# Minibinder variants against a Nocardia recombinase family protein

The target was a recombinase family protein from Nocardia, possibly a single domain of it.

Target sequence: MRRRPAAIGYLRRDVSGARQQWDEVLIRSLAQRFGYDLAKTVVFGAETDDVLHRLTTVAQRLGVDAVIVPAAAHFEGGIPEQLVQLCDVITVAPEYTYARPLQPPLADGA

Starting binder: MKKILKKLDKLLKEAGISKKTRKKVKKKAKKAVKELKKIPLKSKKKEPPIAIGIDNPNWRAYIMRIGEDEWQLQFRDFNDPSKDRQVIVKD

Co-folded model of the target and the binder:
């Protein structure tokens, strides 16, 4: 039996603004095209504290292979290294994949 | 560019990917390398390498720029992880 990789979407309502519904469509479309089983899209607002921790907790509990976001701007300070250690992070525009390492994280960071 | 595409072709061939599919992947990889070269390398801040995934539902190939002349290629098989491979290429 072939297992499809699992994903969740993530966006910040305050970053998407008027584009939120479009961003959600784009996430689903990318998941479908890439062959992910998209469980849900997590949406946070400007008032949400500790967004990265909450997102990482959800991704870990669901055991996803990827988190799909409309753009890097949805992460304060750019794509978080700690999330990439758990799973791939995929941006829609531009379409980039920040790949999870295949081996234990290197101590020197290369 | 030639070294990156040659190593990618070998990686995919060892994974059993057909010649027709490898040709398509190499075309996308060429575009990906050009796009990745446009992105400034950050030397001081820890930031994950940027990869451009080359999509296929059952497996993926990744190209990541990890230095000015240094690239990492990955292959992942979601149905048979024993086929997961990576190689570093200096170009």
């Amino acid at each position: 039996m072939r297992r499809r990789p699992a994903a969740i979407g993530y966006l910040r309502r305050d970053v998407s603004g008027a584009r939120q519904q479009w961003d959600e469509v784009l996430i689903r479309s990318l998941a479908q095209r890439f062959g992910y089983d998209l469980a849900k899209t997590v949406v946070f607002g400007a008032e949400t504290d500790d967004v990265l921790h909450r997102l990482t907790t959800v991704a870990q509990r669901l055991g996803v292979d990827a988190v799909i976001v409309p753009a890097a701007a949805h992460f304060e300070g750019g794509i978080p290294e700690q999330l990439v250690q758990l799973c791939d992070v995929i941006t829609v525009a531009p379409e980039y994949t920040y790949a999870r390492p295949l081996q234990p994280p290197l101590a020197d960071g290369a | 560019m030639k070294k990156i595409l040659k190593k990618l072709d070998k990686l995919l061939k060892e994974a059993g990917i057909s010649k027709k599919t490898r040709k398509k992947v190499k075309k996308k990889a060429k575009k990906a390398v050009k796009e990745l070269k446009k992105i400034p390398l950050k030397s001081k801040k820890k930031e994950p390498p940027i990869a451009i995934g080359i999509d296929n539902p059952n497996w993926r190939a990744y190209i990541m720029r990890i230095g000015e002349d240094e690239w990492q290629l990955q292959f992942r098989d979601f149905n048979d992880p024993s086929k997961d491979r990576q190689v570093i290429v200096k170009d």

All structures and binding changes described here were predicted by a computational model rather than observed in experiments.

## The binder's strands and a connecting loop

The first candidate combined D55E, D84I and R85Y. Binder Asp55 had only grazed target Arg33 and Phe34, while binder Asp84 and Arg85 had brushed target Leu102. The combination scored below the starting binder, which remained the working design. No reliable complex emerged, and the loss could not be assigned to any one mutation.

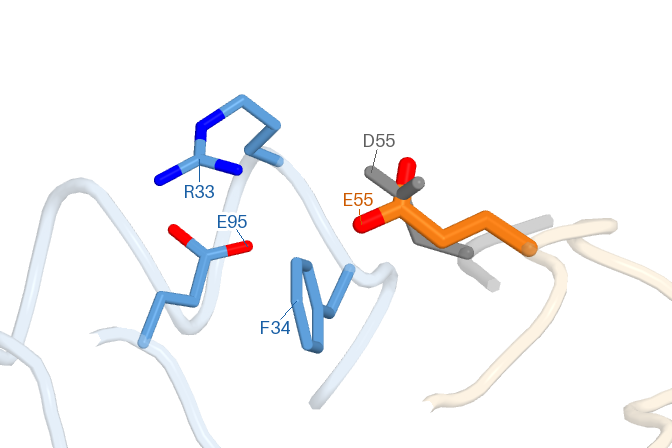
D55E near target Arg33, Phe34 and Glu95, with the old side chain gray, the new one orange and target residues blue. Throughout, dashed lines are the polar contacts of just the one model drawn; the text follows the consensus of the predictions, so the two can differ.

A51M changed a first-strand alanine that rested against target Thr97 and shared a backbone hydrogen bond with it. Predicted affinity was far lower. The binder could not be placed with confidence, perhaps because the closely paired strands left little room for methionine.

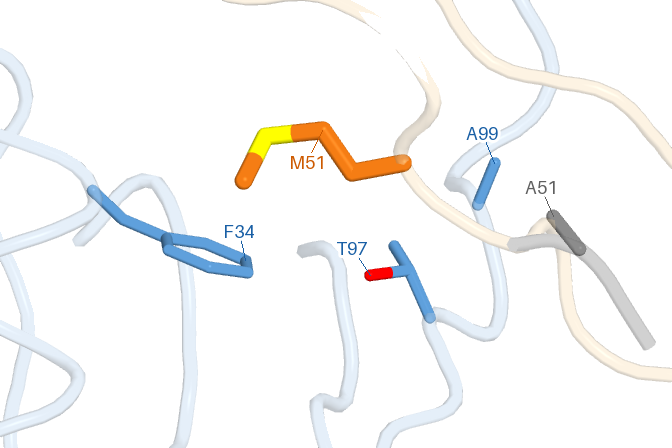
A51M overlaid on the earlier design's pose, beside target Phe34, Thr97 and Ala99.

On the binder's fourth strand, R85Q replaced the arginine that skimmed target Leu102. This candidate scored level with the working design. Glutamine made similarly faint contact, suggesting that the charge contributed little.

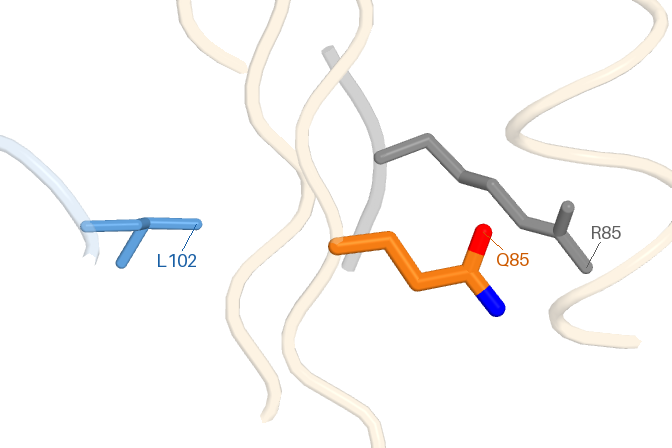
R85Q beside target Leu102.

R85S shortened the same arginine near target Leu102. Predicted binding was essentially unchanged, and neither replacement was kept. Serine also stayed at the fringe, where side-chain length seemed unimportant.

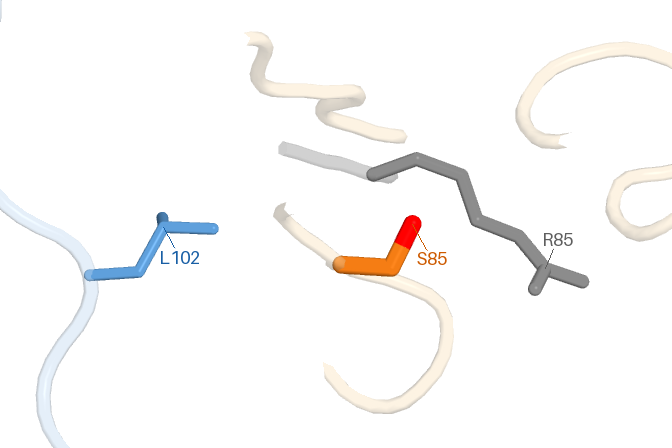
R85S beside target Leu102.

R76K altered a third-strand arginine that formed a salt bridge with target Asp88 and lay against target Arg100 and Leu102. It also hydrogen-bonded to the Arg100 backbone, despite their like charges. Expected affinity stayed about the same, and arginine was retained. Lysine preserved both the bridge and the hydrogen bond, which probably made it an adequate substitute.

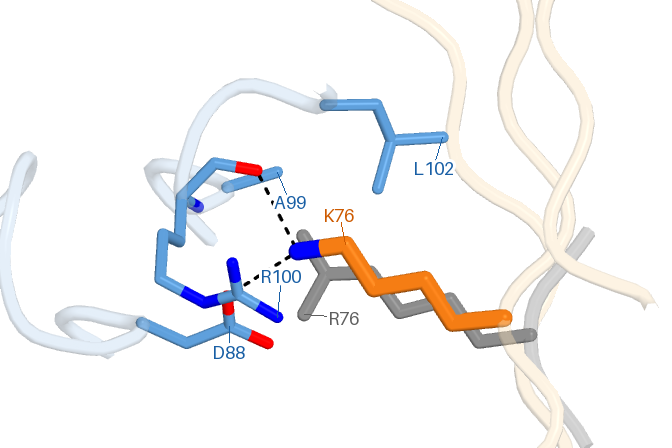
R76K among target Asp88, Ala99, Arg100 and Leu102.

In a binder loop, P57G removed a proline that made only glancing contact with target Pro5. The mutation was predicted to boost binding and entered the working design. Glycine had no lasting target contact, although binder Asp84 now settled against target Leu102. A more flexible loop may have eased the fit, but the contacts offered no clear explanation.

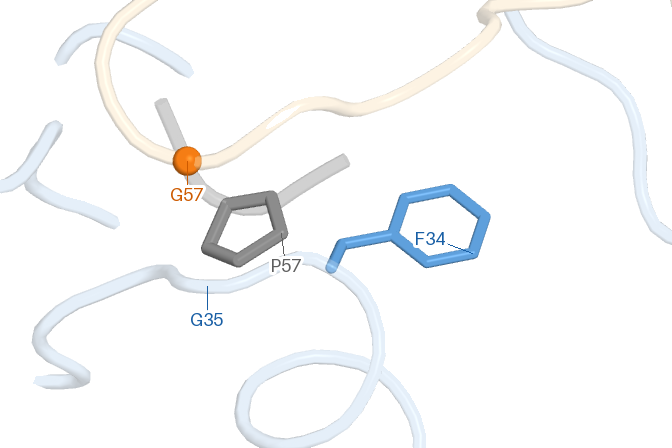
P57G with target Phe34 and Gly35.

## Around target Thr97 and Asp88

K10H, A51F and Y62N came together. In the binder, helical Lys10 had no steady target partner, Ala51 paired with target Thr97, and second-strand Tyr62 hydrogen-bonded to target Asp88 and touched Ala99. The set was expected to reduce affinity and was dropped. It gave no dependable pose. Crowding by phenylalanine would fit the A51M result, though its effect was not isolated.

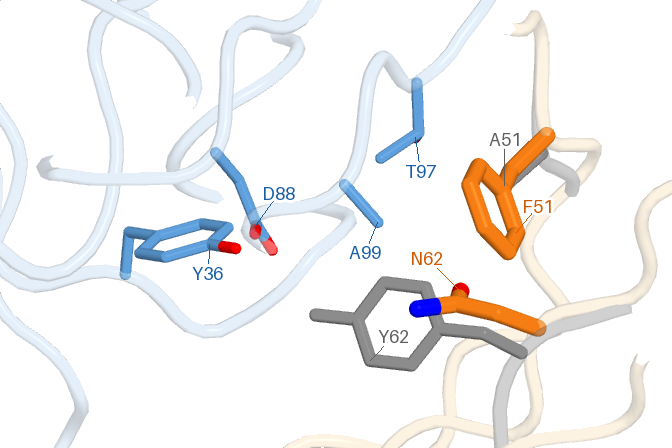
Y62N and A51F near target Tyr36, Asp88, Thr97 and Ala99.

I50V trimmed a binder loop residue lying against target Tyr96 and Tyr98. Predicted affinity held steady, and isoleucine stayed. Valine reached both tyrosines, so the extra carbon appeared dispensable.

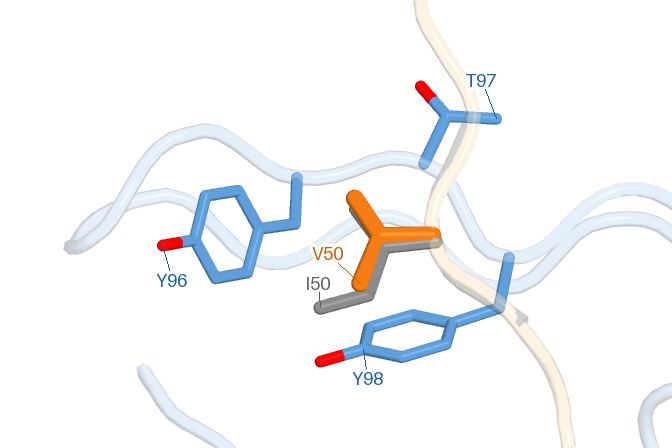
I50V beside target Tyr96, Thr97 and Tyr98.

R76E reversed the charge of the binder arginine that bridged to target Asp88 and bonded to the target Arg100 backbone. It scored far below the working design. No convincing complex was modelled, plausibly because an attraction to Asp88 had become a repulsion.

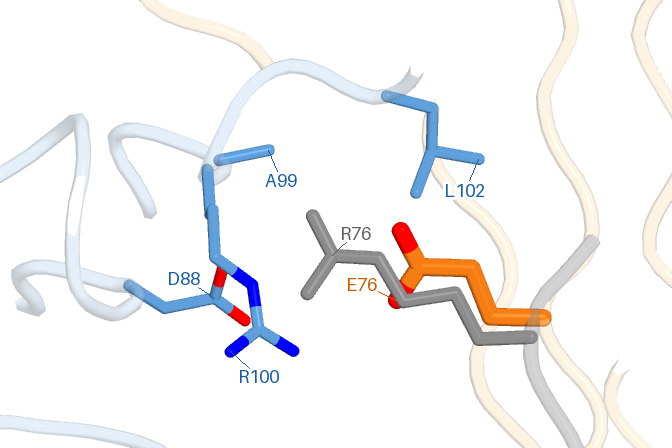
R76E among target Asp88, Ala99, Arg100 and Leu102.

## The binder's flanking loops

N79D changed a binder loop asparagine that hydrogen-bonded to the backbone of target Arg3. It made no appreciable difference to predicted binding and was not carried forward. Aspartate kept that bond and added contact with target Arg2, while binder Tyr62 lost its packing against target Asp88 and Ala99. These shifts may have cancelled out.

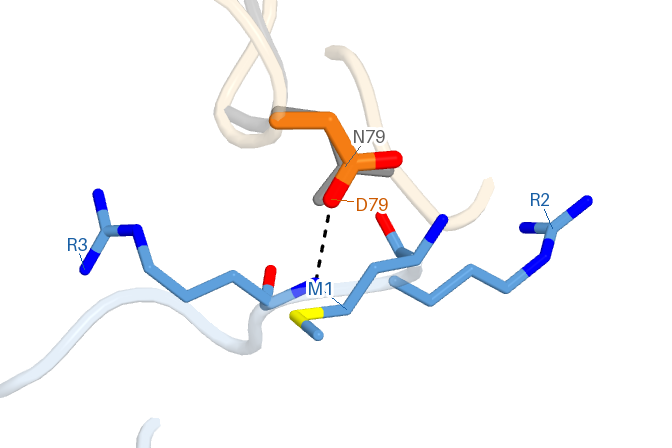
N79D beside target Met1, Arg2 and Arg3.

With P49I, isoleucine replaced a loop proline that lightly brushed target Thr97, Tyr98 and Ala99. The candidate scored on a par with the working design, which kept proline. Isoleucine merely skirted Thr97 and Tyr98, apparently burying little of its hydrophobic surface.

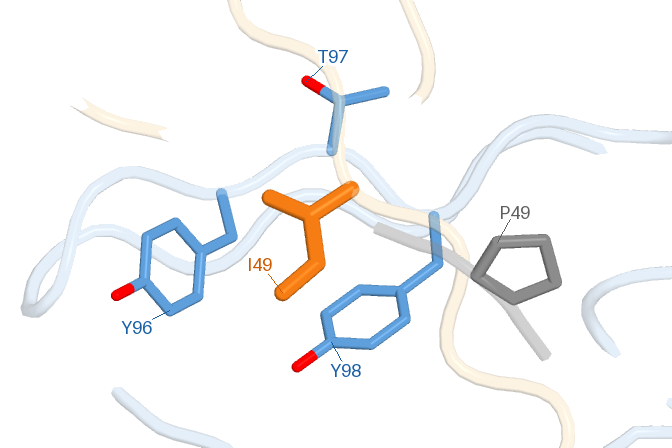
P49I near target Tyr96, Thr97 and Tyr98, with the old binder overlaid on the new pose.

## The face of the binder's sheet

R60F replaced a second-strand arginine that hydrogen-bonded to target Tyr36 and the backbone of target Phe34. It was predicted to impair binding severely. The model found no trustworthy pose. Although the neighbouring target residues were aromatic, phenylalanine could not donate arginine's side-chain hydrogen bonds, a likely cause of the loss.

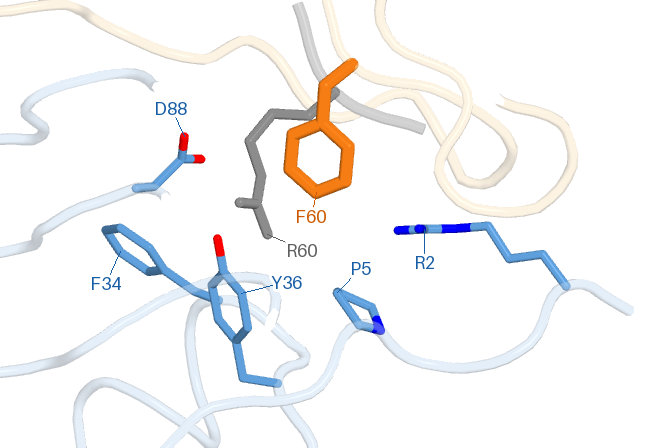
R60F among target Arg2, Pro5, Phe34, Tyr36 and Asp88.

R76M put a long, neutral side chain in place of the arginine paired with target Asp88. Expected affinity was much lower, and the binding arrangement became uncertain. With lysine tolerated and both glutamate and methionine penalized, this position appeared to need a positive charge, with length alone insufficient.

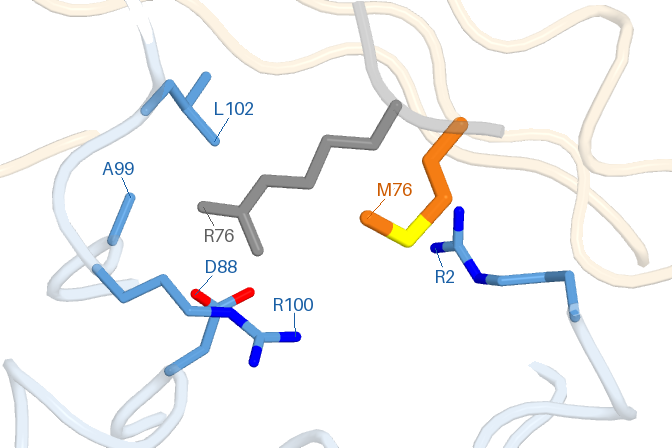
R76M among target Arg2, Asp88, Ala99, Arg100 and Leu102.

D55H changed the first-strand aspartate that scarcely reached target Phe34. This candidate scored above the working design and replaced it. Histidine packed against Phe34, although binder Arg76 lost its hydrogen bond to the target Arg100 backbone. A largely neutral ring probably suited the aromatic surface better than a carboxylate, which is costly to remove from water.

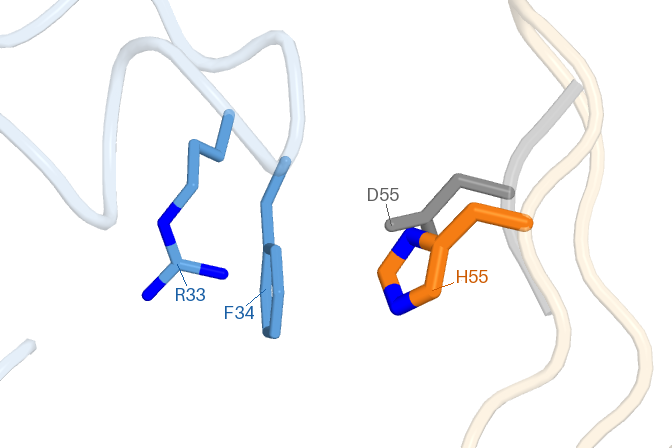
D55H beside target Arg33 and Phe34.

A51E introduced glutamate at the binder alanine paired with target Thr97. It was predicted to diminish binding sharply. Yet glutamate kept the pairing, touched target Tyr98 and Ala99, and hydrogen-bonded to the Ala99 backbone, while binder Gln74 lost its bond to target Arg100. The contacts alone did not explain so large a drop. As with methionine, the side chain may have been too big, here with the added cost of partly burying a charge.

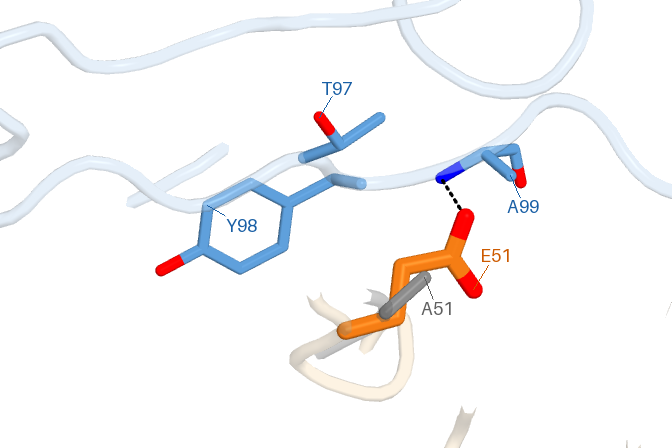
A51E beside target Thr97, Tyr98 and Ala99.

Q74E altered a third-strand glutamine that hydrogen-bonded to the target Arg100 backbone and leaned on Leu102. It was expected to enhance affinity and was adopted. Glutamate kept only the Leu102 contact. Elsewhere, binder Arg60 left the target Phe34 backbone and took over the salt bridge to target Asp88 from binder Arg76. Binder Glu35 gained a hydrogen bond to target Tyr96, and binder His55 reached target Tyr36. The benefit may have come from this rearrangement or from placing negative charge near Arg100.

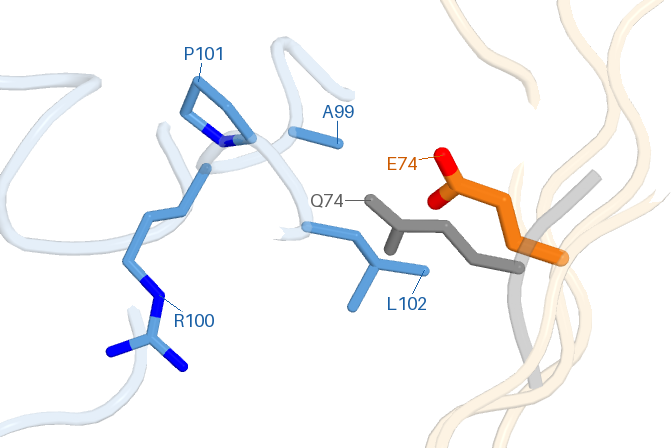
Q74E near target Ala99, Arg100, Pro101 and Leu102.

## The patch around target Ile79 and the nearby strands

Another candidate combined E14K, P48I and Y62L. Binder Glu14 sat in a helix without steady target contact, binder Pro48 in a loop against target Ile79, Val84 and Tyr98, and binder Tyr62 against target Asp88, Thr97 and Ala99. Predicted affinity was higher, and all three mutations were kept.

Binder Lys14 remained unengaged, while Ile48 kept the proline's partners and added target Glu81. Binder Leu62 still touched Thr97 and Ala99 but gave up the hydrogen bond to Asp88, which regained its salt bridge with binder Arg76. Fuller hydrophobic packing and the restored bridge were plausible contributors, but no single mutation could be credited.

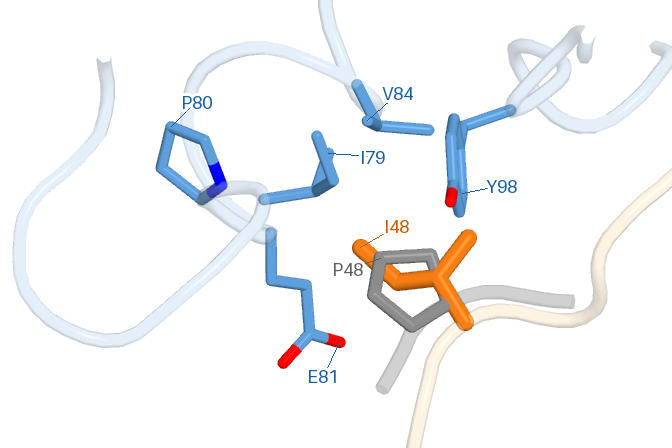
P48I among target Ile79, Pro80, Glu81, Val84 and Tyr98.

I48P, A51P and H55K were made together. Binder Ile48 had covered the target Ile79 patch, binder Ala51 had paired with target Thr97, and binder His55 had rested on target Phe34 and Tyr36. The candidate scored far below the working design and yielded no reliable complex. Proline lacks a backbone amide hydrogen and may have disrupted strand pairing at position 51, though lost packing at either other site could also have mattered.

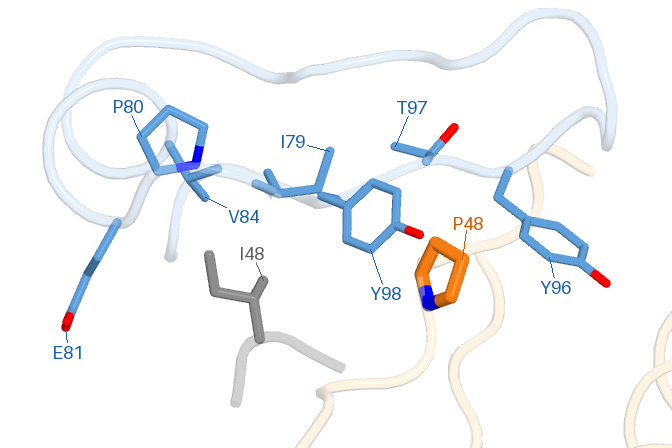
I48P overlaid on the earlier design's pose, near target Ile79, Glu81, Val84 and Tyr98.

## The interface as a whole

The highest-ranked design carried E14K, P48I, D55H, P57G, Y62L and Q74E. It scored far above the starting binder, and its interface was modelled with confidence.

Final sequence: MKKILKKLDKLLKKAGISKKTRKKVKKKAKKAVKELKKIPLKSKKKEIPIAIGIHNGNWRALIMRIGEDEWQLEFRDFNDPSKDRQVIVKD

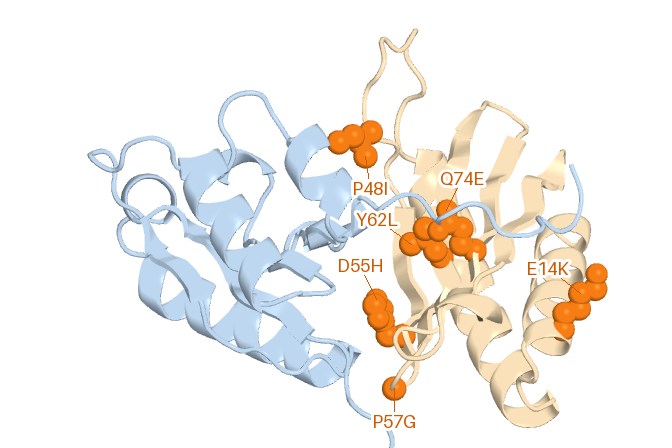
The final complex, with the target pale blue, the binder pale orange and side chains that differ from the start as orange spheres.

The predictions favored a binder that paired its backbone with target Thr97 through a small residue, Ala51. Hydrophobic binder side chains surrounded this pairing: isoleucine or valine at 50 against target Tyr96 and Tyr98, Ile48 on the target Ile79 patch, and Leu62 against target Thr97 and Ala99. The last two were supported only as part of a combination.

Toward target Asp88, the predictions favored arginine at binder position 60 and arginine or lysine at 76. They also preferred histidine at 55 against target Phe34 and Tyr36, glycine in the loop at 57, and glutamate at 74 beside target Leu102. Binder positions 49, 79 and 85 tolerated the replacements tried singly. The changes most clearly to avoid were a larger side chain at 51, phenylalanine at 60 and loss of the positive charge at 76.